Researcher: The target is the probable bacterial chemoreceptor glutamine deamidase CheD: MKKIFVKIGEMKYGETPDILVTMGLGSCVGVAIYDVRKKRGALLHFLLPENTRDDDNPFKYGNPGIRETLKFLVNRGSIKSDLEAKIVGGSVMFAQLLKNPDSAIGKRNIEIARKILEQEGVSITGEDVGGDYGRSMEFNLESGEVRVTSYKAGEKVI

The starting minibinder is: QMSDKEIVKLLLGEAVALNEQGVSIDDIRDALRKFAPPGFDVDKFVDLVLNDKEDIKFVLDVMYGN

The predicted pose of the binder on its target:
């Protein structure tokens, strides 16, 4: 068993029995993509919904970071219909500072993740999103389970 | 409670998110000070992150000296 840490703006690949770990999910969203047949996948930690800055790192963004993550797995031989997704994060921790909390980056990150995964035909089989607190996630490539930890809401498996 | 490393990663993402939403740098600093570990230079951290001539990995390496 190997733990592979995924930093903000990164995507990392893993195979059974690896565990992919990412921390510091506030407004950011973690996207776990699992190939249920091959028991492998990827974990993406993205920061902003859209790449409007001509940034050469796609993984900072839900669009195109999620598409690039799926492309990576398909290029390694995964079939899209074998892929499932779980998403974690997208909280709004500082709503009082925002002119329009309904368009908070955390909410927009959740929306872009759902939109792109739907467009790509990849089912979301688990979510732990929103709220006003930070989360961490562990993605187990042996089981496909995601363990979500938060100091406010405790621990759950999705 | 979150580890210092977890807190700093959380603060990095929040600083960028708040800035994208038009929150002033001073308000971002004030908000993040409540969560920062003791002795962590929030003002320098926010300046490095938001002036963004620096890679996210590089900012974390500079602030934690590893």
């Amino acid at each position: 068993m190997k733990k592979i840490f995924v930093k903000i703006g990164e995507m990392k690949y893993g195979e059974t029995p690896d565990i992919l770990v990412t921390m510091g999910l506030g407004s950011c969203v973690g996207v776990a993509i699992y190939d249920v047949r091959k028991k492998r996948g990827a974990l993406l930690h993205f920061l902003l919904p859209e790449n409007t800055r001509d940034d050469d790192n796609p993984f900072k963004y839900g669009n195109p970071g999620i598409r690039e993550t799926l492309k990576f797995l398909v290029n390694r031989g995964s079939i899209k219909s074998d892929l499932e997704a779980k998403i974690v994060g997208g909280s709004v921790m500082f709503a009082q500072l925002l002119k329009n909390p309904d368009s908070a980056i955390g909410k927009r990150n959740i929306e872009i993740a759902r939109k792109i995964l739907e467009q790509e035909g990849v089912s979301i089989t688990g979510e732990d999103v929103g709220g006003d607190y930070g989360r961490s996630m562990e993605f187990n490539l042996e089981s496909g389970e995601v363990r979500v930890t938060s100091y406010k809401a405790g621990e759950k498996v999705i | 409670q979150m580890s210092d490393k977890e807190i700093v990663k959380l603060l990095l993402g929040e600083a960028v998110a708040l800035n994208e939403q038009g929150v002033s740098i001073d308000d971002i600093r004030d908000a993040l000070r409540k969560f920062a570990p003791p002795g962590f230079d929030v003002d320098k951290f926010v300046d490095l992150v938001l002036n963004d001539k620096e890679d996210i990995k590089f900012v974390l390496d500079v602030m934690y000296g590893n």

Modeller: All the structures and binding effects discussed here are predicted by computation, and none is measured.

Researcher: What does K9S+F45Y do? Binder K9, in helix 1, rests against target M23, while F45 in helix 3 has no lasting target contact.

Modeller: This mutant is expected to be a stronger binder and becomes the template. S9 hydrogen-bonds to the backbone of target M23, and Y45 stays out of contact. A short hydroxyl side chain may suit that backbone better than lysine, though the two mutations are not separated.

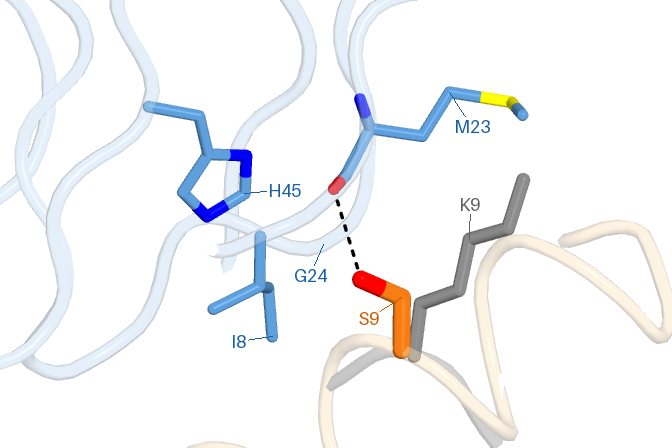
K9S beside target M23 and G24, with the old side chain gray, the new one orange and target residues blue. The close-ups each come from a single predicted structure, whose polar contacts are dashed; only those that persist from model to model count as bonds in the text.

Researcher: How about S3D+E20R+D61T? Binder S3 grazes target M23. E20 in helix 1 touches target L48 and forms a salt bridge with R53, and D61 in helix 4 pairs with target K7.

Modeller: The calculation sees little difference, so the template stays. D3 still grazes M23, T61 only brushes K7, and R20 lies against L48 and the like-charged R53. Neither salt bridge appears essential.

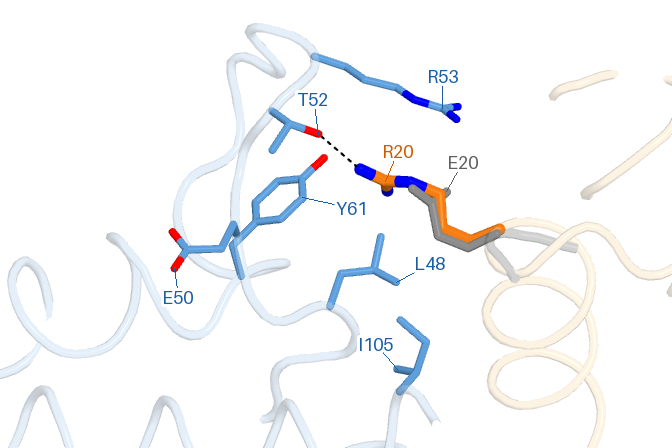
E20R with target L48, R53 and I105.

Researcher: And M2L+K5I? These residues near the binder's N-terminus only skim target Y151 and M23, respectively.

Modeller: It performs about as well as the template in silico and is not adopted. I5 settles against M23 while L2 loses its contact, a trade that seems to matter little.

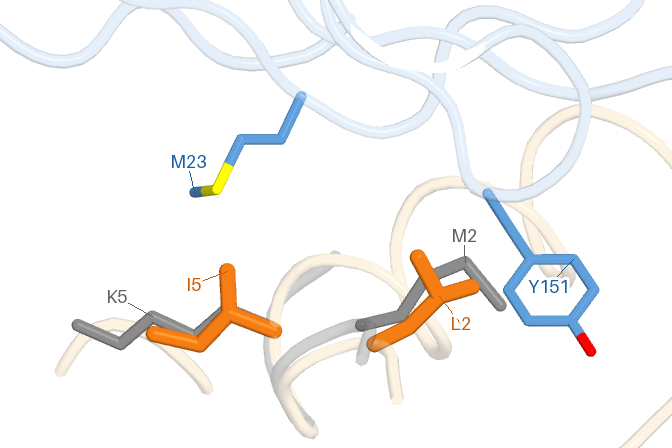
M2L+K5I with target M23 and Y151.

Researcher: What about E14K+F35Q? Binder E14, in helix 1, hydrogen-bonds to the side chain and backbone of target S27 and touches G26, M93 and F94. F35 in helix 2 lies against target M93 and F94.

Modeller: The calculation strongly disfavors it. No reliable binding arrangement emerges, so new contacts cannot be described. Lysine cannot accept hydrogen bonds as a carboxylate does, and glutamine is less hydrophobic than phenylalanine; either could contribute.

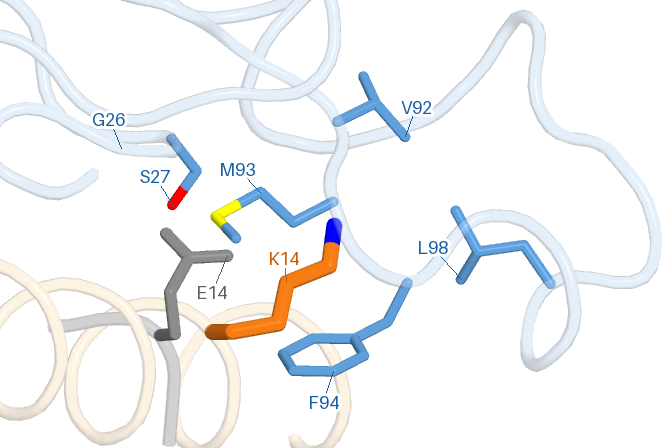
E14K with target G26, S27, M93 and F94.

Researcher: Take G13E+E14D+L60Y. Binder G13 sits just within reach of target I8 and L47, next to E14 and its bonds to S27. L60 in helix 4 contacts target K7 and I8.

Modeller: This is expected to be a much weaker binder. D14 keeps the S27 bonds, and Y60 leaves the interface. E13 reaches in to hydrogen-bond with target H45 and the backbone of G26, S27 and C28. Fitting a charged side chain into glycine's space may cost more than those bonds repay.

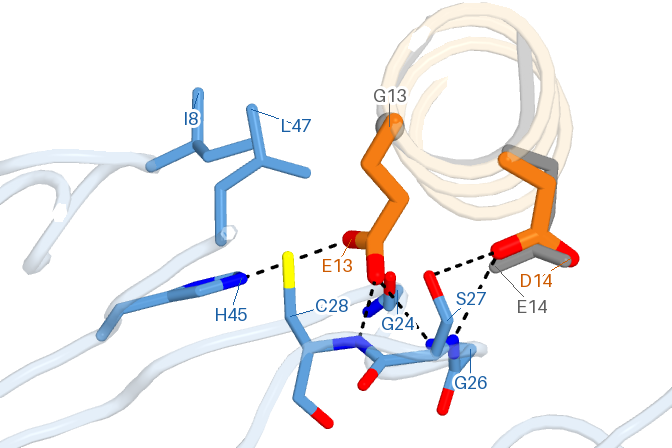
G13E+E14D with target G26, S27, C28 and H45.

Researcher: What happens with E20D+K57R? Binder E20 meets target L48 and R53, and K57 in helix 4 forms a salt bridge with target E10.

Modeller: The prediction hardly moves, and the template stands. D20 preserves both contacts, while R57 lies against target G9 and E10 without the salt bridge. Both mutations conserve charge, which may explain the tolerance.

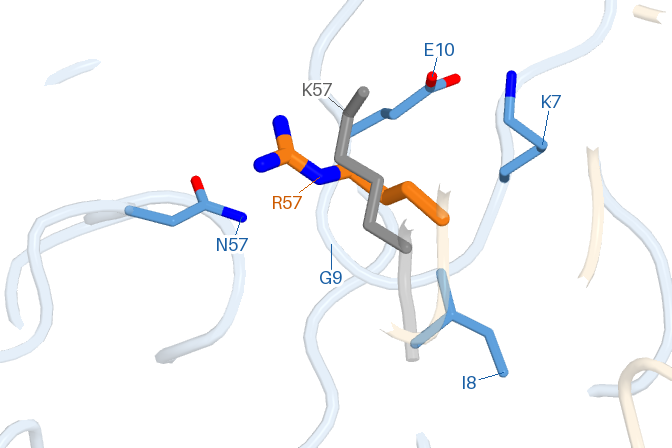
K57R with target G9 and E10.

Researcher: And E14L+L32V+F35L? Binder E14 bonds to target S27, and both helix 2 residues press against target F94, with F35 also reaching M93.

Modeller: The mutant underperforms in silico. L14 retains contact with M93 and F94 but cannot hydrogen-bond to S27. V32 loses F94, and L35 keeps only F94. The lost bonds and the thinner hydrophobic cover are both plausible causes.

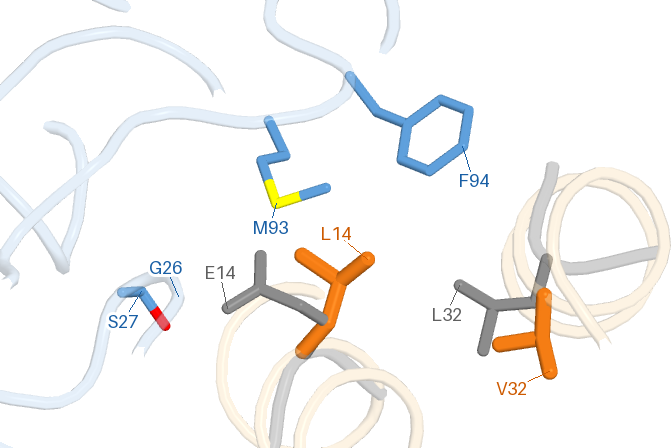
E14L+L32V with target S27, M93 and F94.

Researcher: How does S3H+E6Y+E20Q fare? Binder S3 grazes target M23, E6 in helix 1 touches M23 and hydrogen-bonds to target S136, and E20 meets L48 and R53.

Modeller: It comes out level with the template, which is kept. Y6 spreads across target G24, G134, R135 and Y151 and bonds to the G134 backbone. H3 loses contact, and Q20 keeps only L48. The added surface may simply offset the losses.

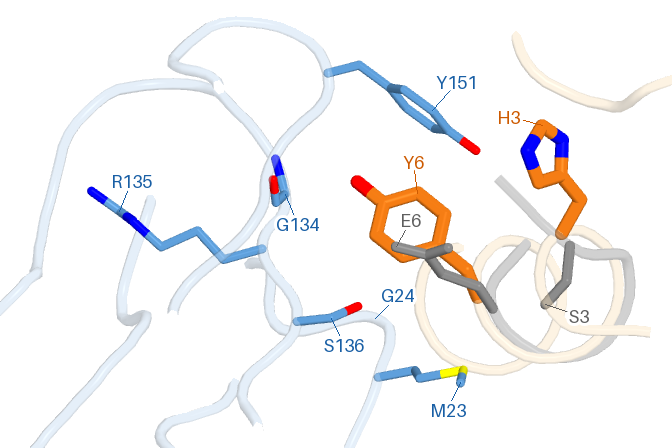
E6Y+S3H with target M23, G134, R135 and Y151.

Researcher: What of A31V+F35H+I56V? Binder A31 and F35 both touch target F94 from helix 2, and I56 in helix 4 contacts target I8 and L47.

Modeller: It is neither favored nor disfavored, so nothing carries forward. V31 adds target L97, H35 holds F94 but not M93, and V56 keeps only I8. These positions seem to allow modest changes in packing.

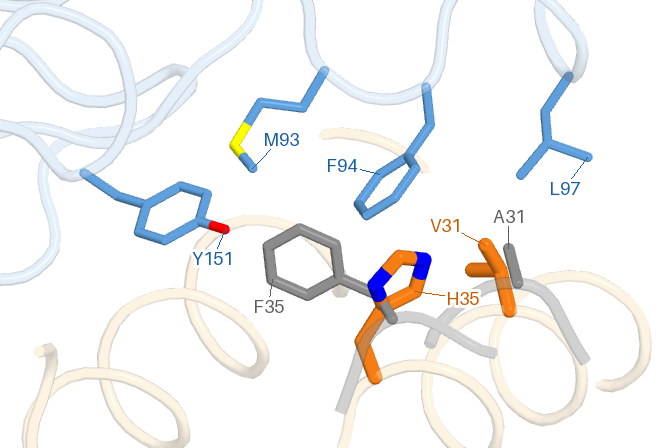
A31V+F35H with target M93, F94 and L97.

Researcher: Consider Q21M+F35V+K57N. Binder Q21, in helix 1, lies against target L98, A104 and I105 and hydrogen-bonds to the I105 backbone. F35 covers M93 and F94, and K57 pairs with target E10.

Modeller: This mutant outperforms the template in silico and replaces it. M21 gives up the hydrogen bond but keeps those neighbors and adds target S103. N57 touches target K7 and bonds to the I8 backbone, while V35 only skims F94. Methionine plausibly suits the largely hydrophobic pocket, and asparagine the accessible backbone, but the gain belongs to the combination.

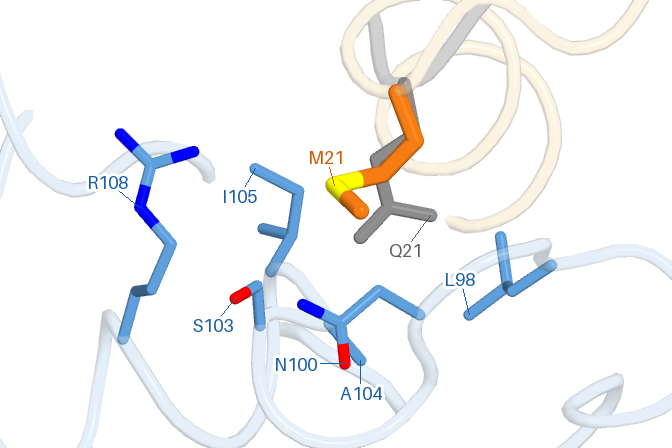
Q21M with target L98, S103, A104 and I105.

Researcher: What does M21Q+N57E do to that template? Binder M21 occupies the pocket by target L98 and I105, and N57 bonds to target I8.

Modeller: It is expected to be a weaker binder. Q21 hydrogen-bonds to the backbone of target S103 and I105, while E57 touches K7 but loses the I8 bond. This suggests that M21, N57 or both help, and that extra hydrogen bonds need not compensate.

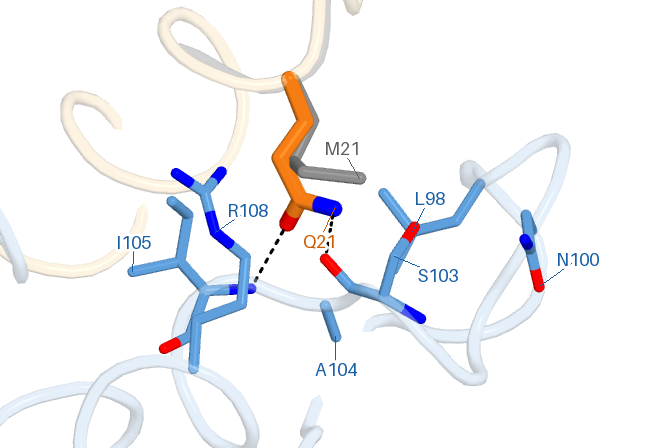
M21Q with target L98, S103, A104 and I105.

Researcher: And E6N+A17E+I56R? Binder E6 touches target M23, A17 in helix 1 faces target I105, and I56 rests on target I8.

Modeller: It underperforms by a wide margin in silico. N6 adds hydrogen bonds to target G24 and S136, E17 bonds to S27, and R56 still touches I8. Charges now sit beside two hydrophobic target residues, and E17 may also crowd binder E14, which loses target G26. The culprit is not isolated.

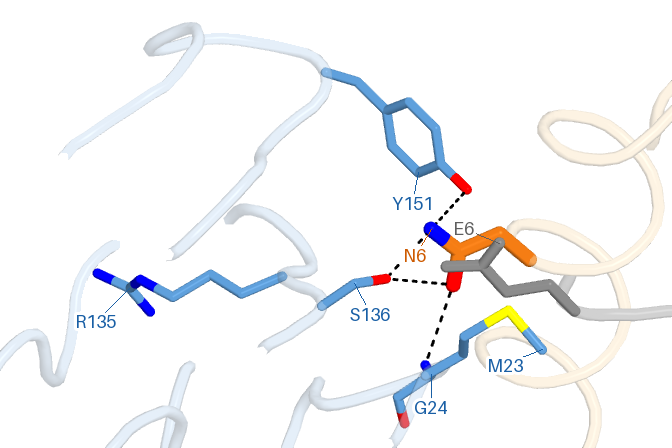
E6N with target M23, G24 and S136.

Researcher: How about E6A+V16I+E20D? Along helix 1, binder E6 touches target M23, V16 contacts L47 and L48, and E20 lies against L48 and I105.

Modeller: The calculation disfavors it. A6 keeps M23, I16 loses L48, and D20 trades I105 for a salt bridge with target R53. The fit along the helix may be poorer, but these small shifts do not identify a cause.

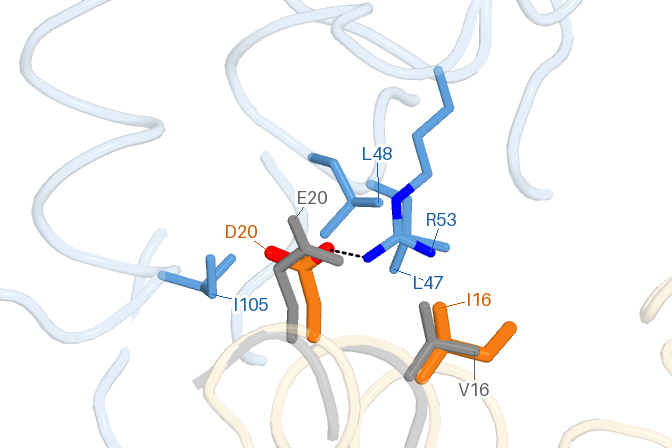
E20D+V16I with target L47, L48, R53 and I105.

Researcher: What about E14M+V16I+V23I? Binder E14 bonds to target S27, V16 touches L47 and L48, and V23, in the loop after helix 1, contacts target L97.

Modeller: A far weaker binder is expected. M14 keeps glutamate's neighbors but neither hydrogen bond, I16 again loses L48, and I23 stays on L97. As with leucine, filling the space at position 14 seems no substitute for bonding to S27, though V16I may add to the loss.

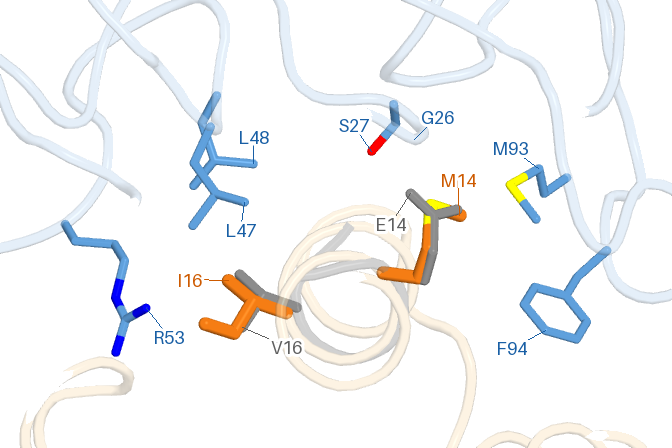
E14M+V16I with target S27, L47, L48 and F94.

Researcher: And G13M+V23I+A31V? Binder G13 lies near target I8 and L47, V23 touches L97, and A31 touches F94.

Modeller: This is heavily disfavored by the calculation. M13 reaches target I8, G24, C28, H45 and L47, I23 keeps L97, and V31 contacts F94 and L97. A31V was tolerated in an earlier mutant, whereas both mutants that enlarge position 13 do badly. Crowding there is the likeliest explanation.

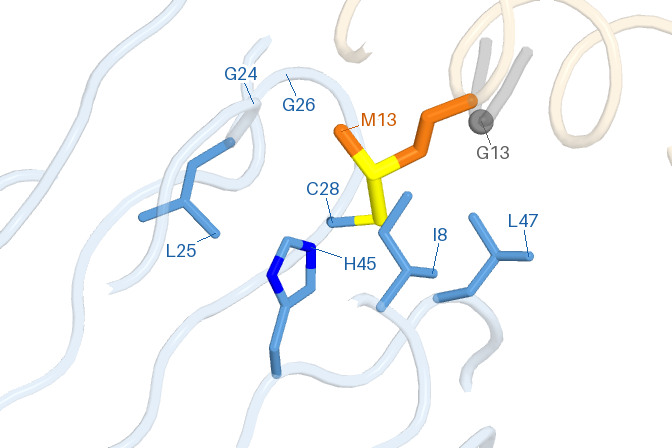
G13M with target I8, C28, H45 and L47.

Researcher: What does V35F+D61N give? Binder V35 skims target F94, and D61 forms a salt bridge with target K7.

Modeller: The two designs perform alike in silico, so the template remains. F35 restores fuller contact with F94, and N61 leaves the interface. Unless the effects cancel, neither the ring nor the salt bridge matters much.

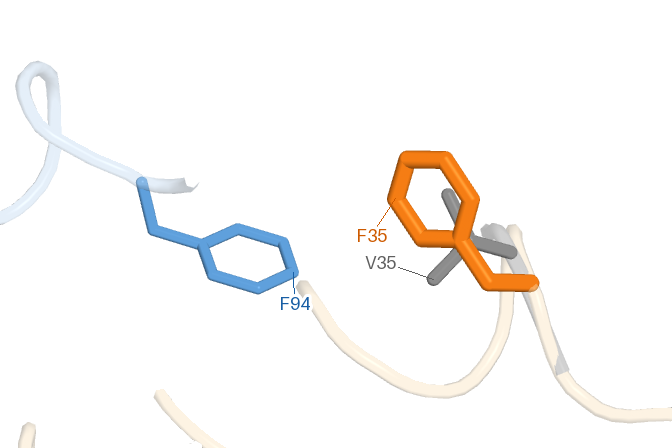
V35F with target F94.

Researcher: And E14D+V23I? Binder E14 bonds to target S27 and touches G26, M93 and F94, while V23 contacts L97.

Modeller: Predicted binding is essentially unchanged, and the template is retained. D14 keeps both S27 bonds and F94, and I23 adds target L98. A shorter carboxylate apparently suffices. This also shifts suspicion for the earlier losses away from E14D and V23I and toward their companion mutations.

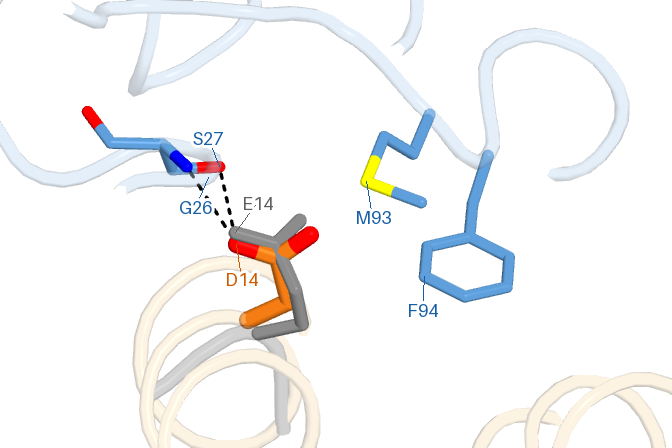
E14D with target G26, S27, M93 and F94.

Researcher: Which design is best overall?

Modeller: The one carrying K9S+F45Y and Q21M+F35V+K57N, which outperforms the start in silico and has a confidently predicted interface: QMSDKEIVSLLLGEAVALNEMGVSIDDIRDALRKVAPPGFDVDKYVDLVLNDKEDINFVLDVMYGN

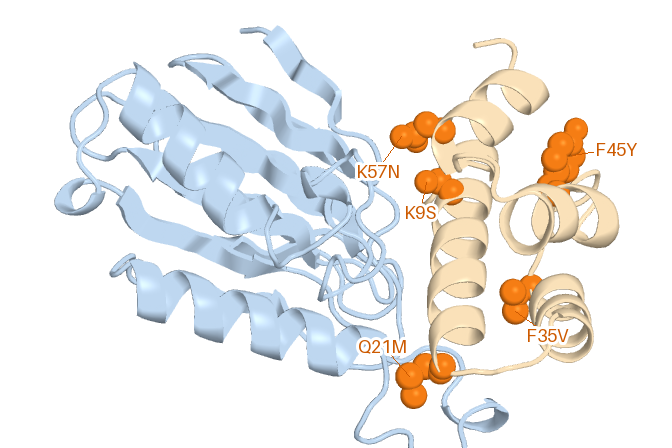
The final complex, with the target pale blue, the binder pale orange and side chains that differ from the start as orange spheres.

Researcher: So what does this target want from a binder?

Modeller: The predictions favor a close-fitting helix 1 with glutamate or aspartate at position 14 to bond to target S27, and glycine at 13. Around these they favor hydrophobic contacts: binder L10 with target M93, V16 with L47 and L48, a small A17 with I105, and L18, V23, A31 and L32 with the F94 and L97 patch. In helix 4, I56 covers target I8.

M21 in the pocket by target L98 and I105, N57 at the I8 backbone, and S9 all belong to favored combinations, though none is tested alone. Binder positions 20, 35 and 61 appear more forgiving, and the salt bridges to target R53 and K7 look optional.

The calculations argue against enlarging position 13, removing the carboxylate at 14 and, less certainly, putting charges at 17 and 56 or isoleucine at 16. Extra contacts alone do not make a better predicted binder.